The target is a DUF4188 domain-containing protein from Cytophagales.

Target sequence: MNTAKRVSAIKDKEFVVFLIGMRVNKWWKFGSIMQVGSAMGRMIKELYSKPESGFLGAESWFGRTTIMVQYWESFEKLDAYAKDRNQEHYPAWIDYYKKIKNSGEAIGIWHETYIQKPGTYESVYGNMPSFGLGKFIGTQDSTADYQTAKQRIAK

Starting nanobody, numbered sequentially along the chain: EVQLVESGGGLVQPGGSLRLSCAASGRTFTTINAGWYRQAPGKGRELVAGIFTGIDKTGYADSVKGRFTISRDNAKNTLYLQMNSLRPEDTAVYYCAFNIKLIDPGVSLFDVYWGQGTLVTVSS

Modelled complex:
């Protein structure tokens, strides 16, 4: 890591940010919790093994409410993955949704999707390892960077 | 990769005790959750006990509550199952499973790893 410089994600890209996760509402349903963990792991391993999928990578944090931040090349590729009805595999959240139906409110699920174009985003990484958006789409030197988020997003 | 090694199985009389251990080694990781499963002859694999680190809770199947205790040594990356008041119906191959996040310089992966199993036989 270069502590004398700041970097930003490159500014000329289109991409999708997909936030997905779950909340443990009833912790005593631990079988379901273990199954969700397995399903999410299987999904991410599969996506990294298929460069044509459009999946760029993910960062994740685990707690009572879990969040995974996924970066995708396009909404079309994300949507195609989510709708894949091939009998040989399911997206992990669809399979798990069916399994938790009998558990009622034990596991909450959530997701949010944001489509980004050049001019709609900004980022700064100071004293960071390779991380987040910049890790997956690339970075550029921002040593002469603008002071405010408004200035950075306009560039 | 990550490797899981179970130990502590064996033959024990009804009412006896055994302590199973599961040591995780290999790549650097953080544990999301971990548990013990068992599979009796002719039956499916069932979850016996689990530790959920994100919510700091443990859970047990009804058939083992009060008799089995799951615990973990974070410094040794080792999961334990203390089995007391054993019954013939506890006879099974016991497997540990870890749901982990691998700590890599490139990408973060998470997956479930299984041990090879250790046989517990409860018989006179």
């Amino acid at each position: 890591m270069n502590t004398a410089k700041r970097v930003s994600a490159i500014k000329d890209k289109e991409f999708v940010v997909f936030l997905i996760g779950m909340r443990v509402n009833k912790w005593w349903k631990f079988g379901s919790i273990m199954q969700v963990g397995s399903a999410m792991g299987r999904m991410i391993k599969e996506l990294y093994s298929k460069p044509e999928s459009g999946f760029l990578g993910a960062e994740s944090w685990f707690g009572r409410t879990t969040i995974m931040v996924q970066y995708w090349e396009s909404f079309e590729k994300l949507d195609a993955y989510a709708k894949d009805r091939n009998q040989e595999h399911y997206p992990a959240w669809i399979d798990y949704y069916k399994k938790i139906k009998n558990s009622g409110e034990a596991i909450g699920i959530w997701h949010e999707t944001y489509i980004q174009k050049p001019g709609t985003y900004e980022s700064v990484y100071g004293n960071m390892p390779s991380f987040g958006l910049g890790k997956f789409i690339g970075t550029q030197d921002s040593t002469a960077d603008y002071q405010t988020a408004k200035q950075r997003i306009a560039k | 990769e990550v490797q899981l090694v179970e130990s502590g199985g064996g033959l024990v009389q009804p009412g006896g005790s055994l302590r199973l251990s599961c040591a995780a080694s290999g790549r650097t990781f953080t544990t999301i959750n971990a548990g013990w499963y068992r599979q009796a002859p002719g039956k499916g694999r069932e979850l016996v006990a689990g530790i959920f680190t994100g919510i700091d809770k443990t859970g047990y199947a009804d058939s083992v509550k009060g008799r089995f205790t799951i615990s973990r040594d974070n410094a040794k990356n080792t999961l334990y199952l203390q089995m007391n008041s054993l019954r013939p119906e506890d006879t099974a191959v016991y497997y540990c499973a870890f749901n982990i996040k691998l700590i890599d310089p490139g990408v973060s992966l998470f997956d479930v790893y299984w041990g090879q199993g250790t046989l517990v036989t409860v018989s006179s």

Every structure and binding effect described here is a computed prediction, and none has been measured.

Mutating the binder's Asn99 to Leu in CDR3 is predicted to be helpful. Asn only grazes the target's helical Gly37 and Ser38, whereas Leu rests against Met34 and Gly37. A methionine beside a glycine offers a nonpolar surface, which probably suits Leu better than an amide. Binder contacts from Asn33 to target Met34 and from Phe110 to target Ile44 drop out, but this variant becomes the parent sequence.

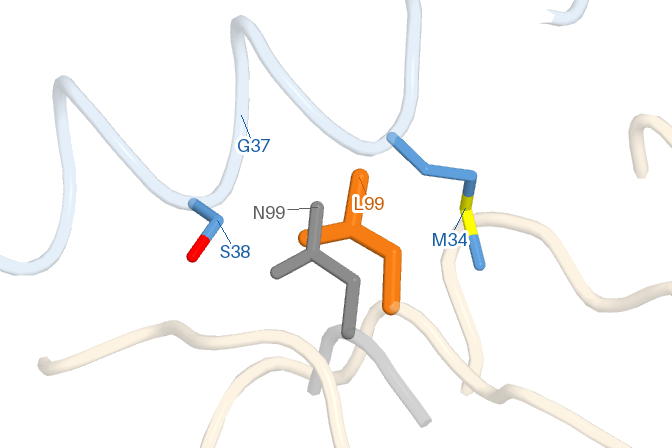
Asn99 to Leu, with the old side chain in gray, the new one in orange and the target's Met34, Gly37 and Ser38 in blue. In every panel, a dashed line is a polar contact in that particular model; a bond that most other predictions lack is treated as absent in the text.

Thr58 to Glu, in CDR2, scores below the parent sequence. Thr brushes the target's Trp27, and Glu brushes Trp27 and Phe30, while binder Phe52 trades target Ile33 for Val24. A charge with no partner beside aromatic rings may be the cost, so Thr stays.

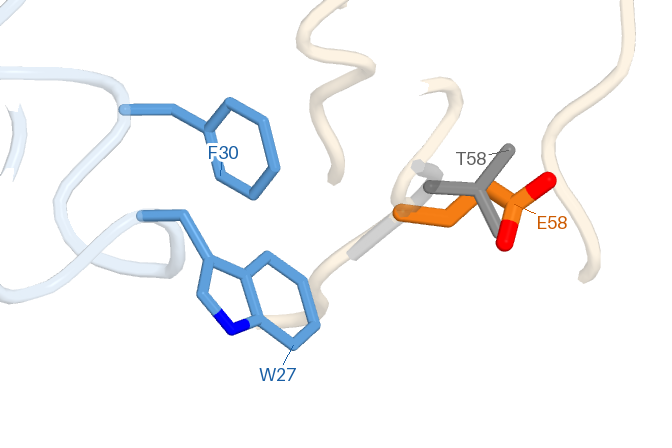
Thr58 to Glu beside the target's Trp27 and Phe30.

Lys101 to Gln, in CDR3, is predicted to be harmless, with no gain either. Lys hydrogen bonds to the backbone of target Ser60, while Gln lies against Phe62 on the same strand, and binder Asn33 regains target Met34. The hydrogen bond appears replaceable, but Lys is kept.

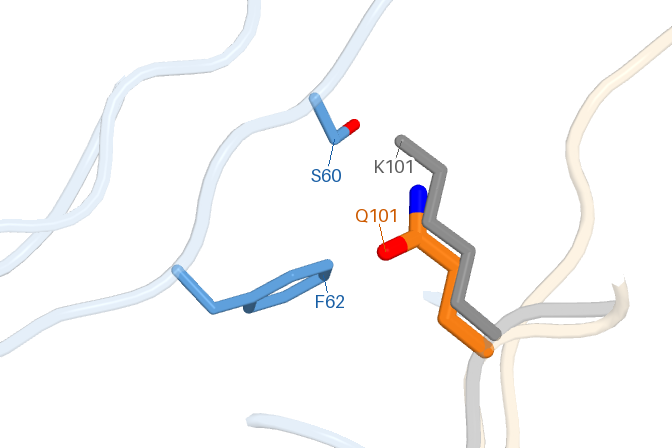
Lys101 to Gln with the target's Ser60 and Phe62.

Pairing Thr58 to Asp with Phe98 to Ile in CDR3 is expected to hurt. Asp loses Thr's light touch on target Trp27, and Ile skims target Met34 just as Phe does. The salt bridge from binder Asp111 to target Lys45 also disappears. An acid at 58 may again be unwelcome, though either mutation could be responsible, and neither is kept.

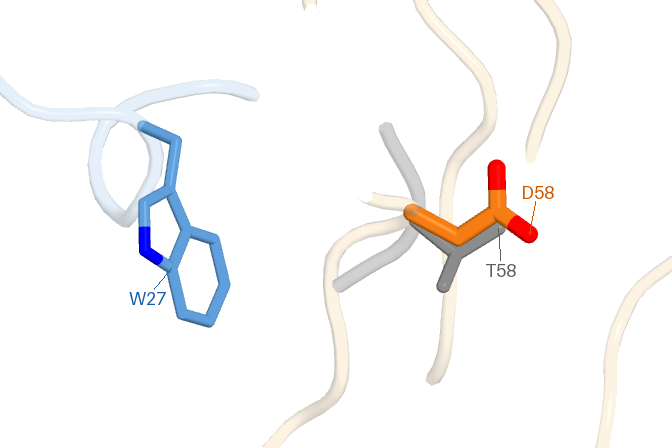
Thr58 to Asp near the target's Trp27.

With Gly54 to Pro in CDR2, the nanobody is more likely to bind, by the model. Gly hardly reaches the target's Phe62 and Gly63, while the Pro ring settles against Gly63 in a target loop. Binder Asn33 gains a hydrogen bond to the backbone of target Phe30 and a contact with Ile33, and binder Phe52 exchanges Phe30 for Val24. Proline restricts the backbone, so it may hold CDR2 in a useful shape as well as adding surface. It joins the parent sequence.

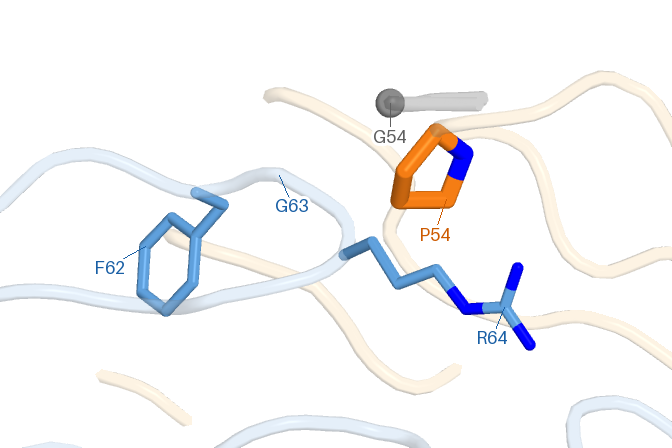
Gly54 to Pro against the target's Phe62, Gly63 and Arg64.

A CDR3 variant combining Phe98 to Val, Leu99 to Thr, Leu109 to Phe and Phe110 to Ser is predicted to be very damaging. Val98 loses a faint contact with target Met34, and Thr99 only skims Met34 and Gly37, where Leu covers both plus Ile33. Phe109 meets target Ile44 and Lys45 as Leu does. Ser110 hydrogen bonds to the backbone of target Gly37 and keeps Phe62, but gives up Met40, Ser60 and Met68. Lost nonpolar packing is a plausible cause, though no single mutation can be blamed. The variant is dropped.

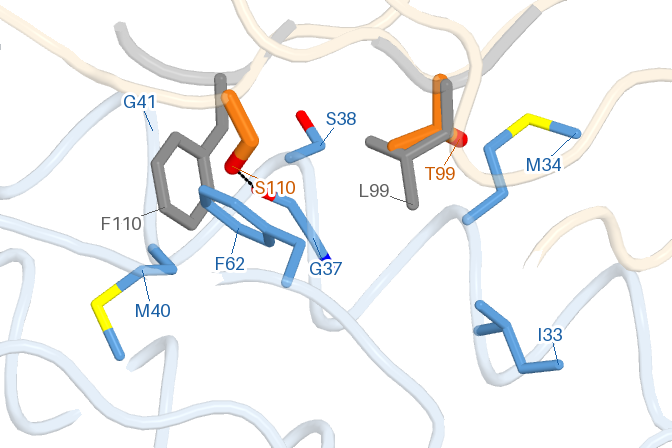
Phe110 to Ser and Leu99 to Thr among target residues including Met34, Gly37, Met40 and Phe62.

Leu109 to Phe alone scores level with the parent sequence. The ring adds target Tyr48 to the helix contacts with Ile44 and Lys45, while binder Phe52 loses target Arg64. Phe109 therefore seems an unlikely source of the previous loss, but it offers no advantage and Leu stays.

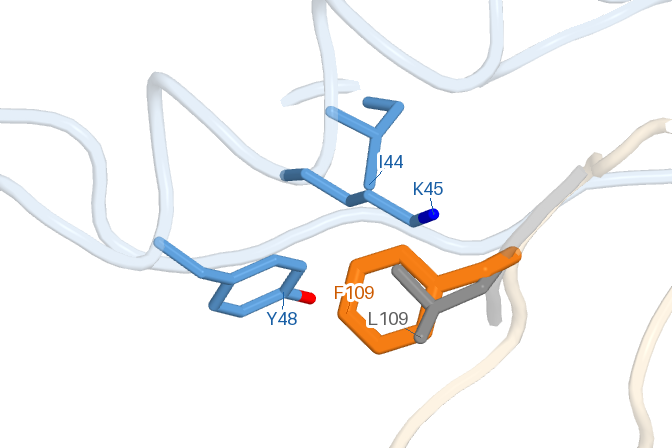
Leu109 to Phe along the target's Ile44, Lys45 and Tyr48.

Together, Phe52 to Val in CDR2 and Phe110 to Leu in CDR3 score far below the parent sequence. In the parent, Phe52 sits among the target's Val24, Trp27, Ile33 and Arg64, and Phe110 among Met40, Ser60, Phe62 and Met68. The variant cannot be placed reliably on the target, so its contacts are unknown. Both mutations shrink a well-packed ring, and this variant cannot separate their effects. It is discarded.

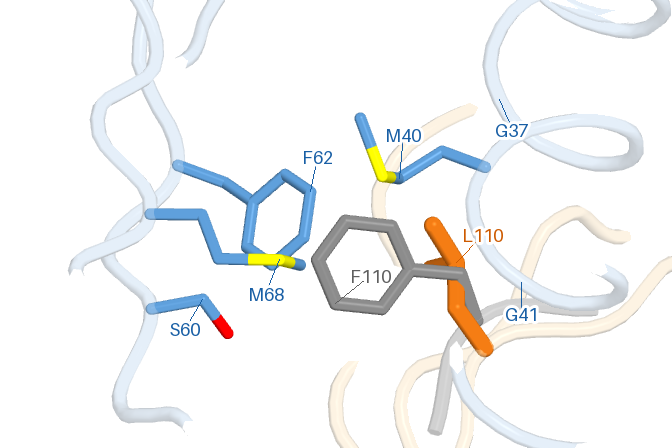
Phe110 to Leu with target residues including Met40, Ser60, Phe62 and Met68.

Combining Ile32 to Leu in CDR1 with Leu99 to Val, Leu109 to Arg and Asp111 to Asn in CDR3 is expected to hurt badly. The predicted binding arrangement is again too uncertain to read. In the parent, Ile32 contacts target Phe62 and Leu99 covers the helix around Met34, while Leu109 and Asp111 both meet target Lys45. Adding a positive charge near that lysine while removing its acidic partner could be costly, but that is only an inference. None of these mutations is retained.

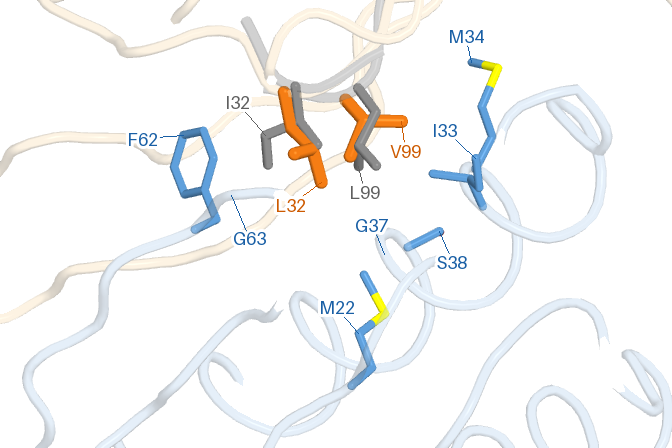
Leu99 to Val and Ile32 to Leu near target residues including Ile33, Met34, Gly37 and Phe62.

Val112 to Gln, in CDR3, is predicted to be tolerated without improving anything. Gln keeps Val's contacts with target Met34 and Ser38 and adds a hydrogen bond to Ser38, while binder Phe110 loses target Ser60. The new bond may merely replace one with water. Val remains.

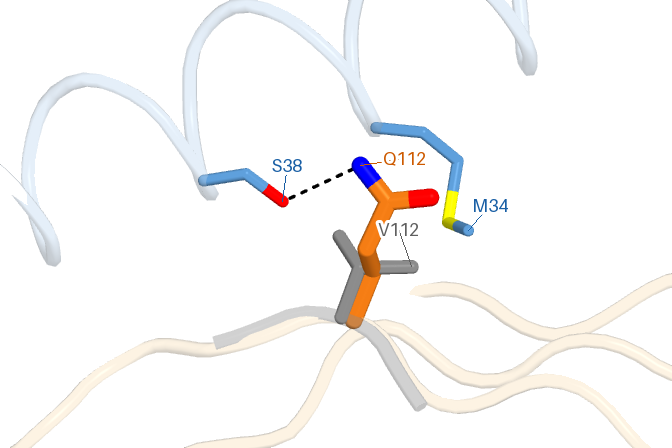
Val112 to Gln beside the target's Met34 and Ser38.

Phe110 to Leu on its own is predicted to be advantageous. Leu keeps target Met40 and Phe62, releases Ser60 and Met68, and picks up Gly37, while binder Pro54 gains target Arg64. A smaller side chain may fit more comfortably between the helix and the strand. Since the same mutation scores far below the same parent when paired with Phe52 to Val, that loss points to Val52, alone or in combination. Leu110 is carried forward.

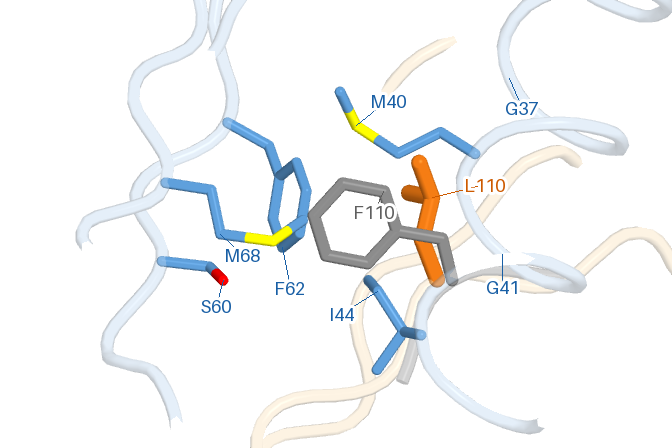
Phe110 to Leu among target residues including Gly37, Met40, Phe62 and Met68.

Asn33 to Leu in CDR1, Thr58 to Val, Leu109 to Tyr and Leu110 to Glu together score about the same as the parent sequence. Leu33 gives up the hydrogen bond to target Phe30 but lies against Phe30, Ile33 and Met34. Val58 stays peripheral, Tyr109 presses more closely on target Ile44 and Lys45, and Glu110 retains only Phe62. The binder's Tyr37 and Trp114 gain target Met34, while its Phe52 and Pro54 lose Arg64. Gains and losses may cancel, so Glu110 is not shown to be harmless by itself. The parent is unchanged.

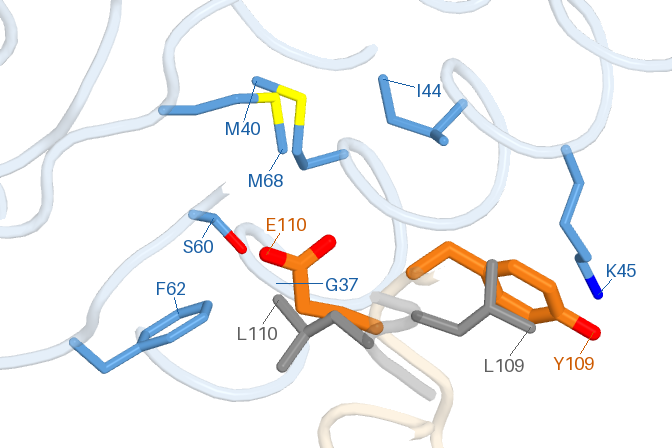
Leu110 to Glu and Leu109 to Tyr with target residues including Met40, Ile44, Lys45 and Phe62.

A CDR3 variant with Lys101 to Tyr, Leu102 to Tyr, Val107 to Lys and Ser108 to Gly is expected to help. Lys101 by now lies against target Phe62, and Tyr covers both Phe62 and Ser60. Tyr102 grazes target Lys45 where Leu has no stable contact, Lys107 keeps Val's contact with Tyr48, and Gly108 touches the target only lightly, as Ser does. Binder Leu110 gains target Gly41, and Pro54 loses Arg64. A broad ring against the strand could explain the gain, but the credit belongs to the set, which enters the parent sequence intact.

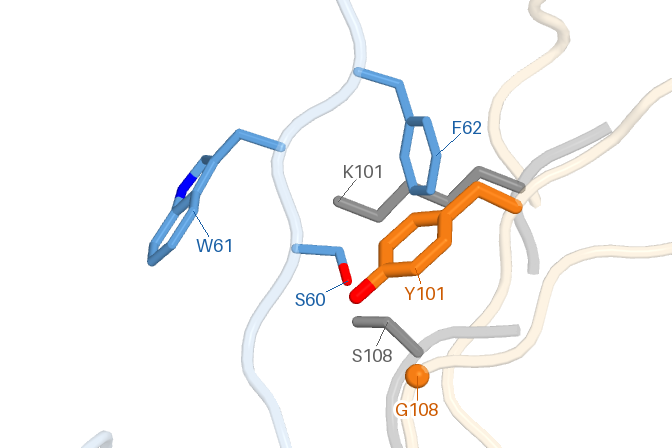
Lys101 to Tyr and Ser108 to Gly near the target's Ser60, Trp61 and Phe62.

Ile51 to Tyr, in CDR2, leaves the nanobody about as likely to bind, by the model. Both side chains make only glancing contact with target Phe30, so the larger ring seems to find nothing useful. Ile is kept.

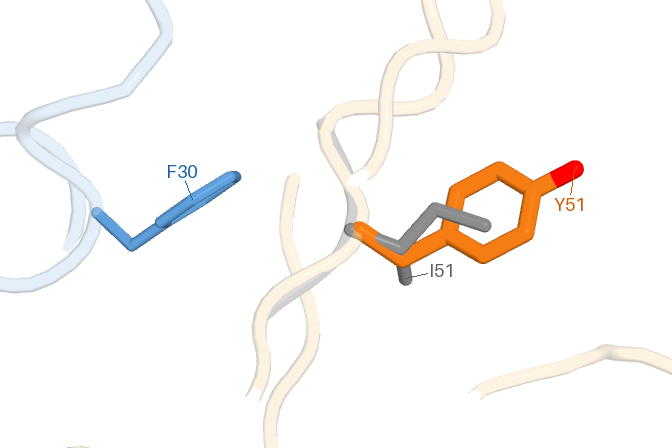
Ile51 to Tyr near the target's Phe30.

Pro105 to Gly with Leu110 to Ile, both in CDR3, scores above the parent sequence. Neither residue at 105 has a lasting target contact. Ile110 holds target Gly41 and Phe62 but lets go of Gly37 and Met40, while binder Pro54 gains target Phe62 and Leu109 gains Tyr48. These shifts do not clearly explain the improvement, although a freer loop might settle better. Both mutations are kept.

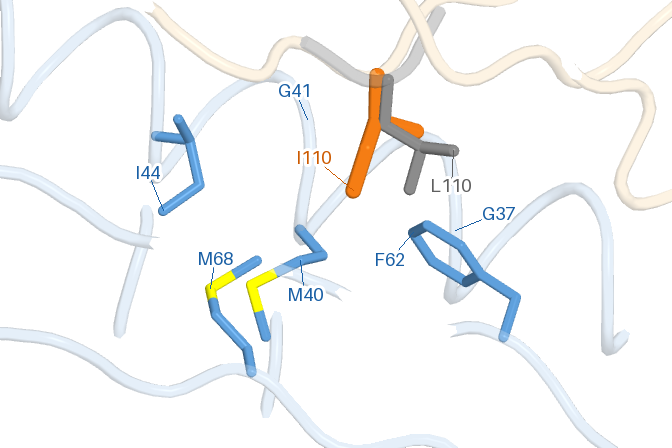
Leu110 to Ile among target residues including Gly37, Met40, Gly41 and Phe62.

This variant is the best overall, scoring far above the start with a confidently predicted interface. It carries Gly54 to Pro, Asn99 to Leu, Lys101 to Tyr, Leu102 to Tyr, Pro105 to Gly, Val107 to Lys, Ser108 to Gly and Phe110 to Ile.

Final sequence: EVQLVESGGGLVQPGGSLRLSCAASGRTFTTINAGWYRQAPGKGRELVAGIFTPIDKTGYADSVKGRFTISRDNAKNTLYLQMNSLRPEDTAVYYCAFLIYYIDGGKGLIDVYWGQGTLVTVSS

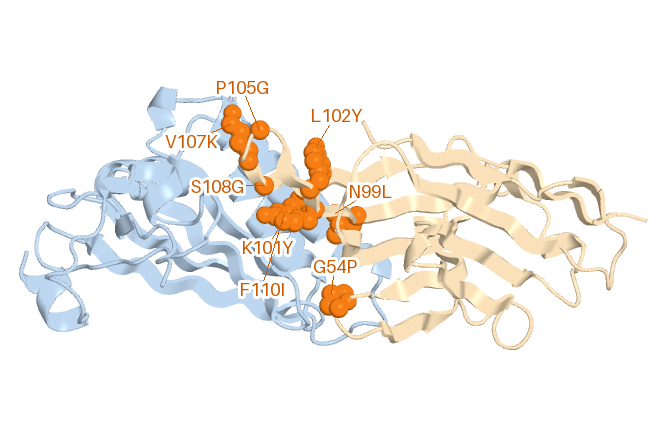
The whole final complex, with the target in pale blue, the binder in pale orange and side chains that differ from the start as orange spheres.

For this target, the predictions favor a largely nonpolar interface built from CDR2 and CDR3. On the binder, they favor a large ring at 52 for the patch around target Trp27, Phe30 and Ile33, Pro at 54 against Gly63, and Leu at 99 over Met34 and Gly37. Position 110 does best with a medium aliphatic side chain, Leu or Ile, beside target Phe62, which binder Ile32 and Tyr101 also contact, though Tyr101 is supported only as part of a group. The polar links worth preserving appear to be binder Asp111 to target Lys45, and binder Asn33 and Gly106 to target Phe30 and Lys135, although none is tested in isolation.

Binder positions 51, 109 and 112 accept the larger side chains tried singly, with no predicted benefit. The predictions argue against an acid at 58 and against shrinking Phe52. Less directly, they also disfavor combinations that shorten Leu99 while putting Ser at 110 or removing the charge at 111.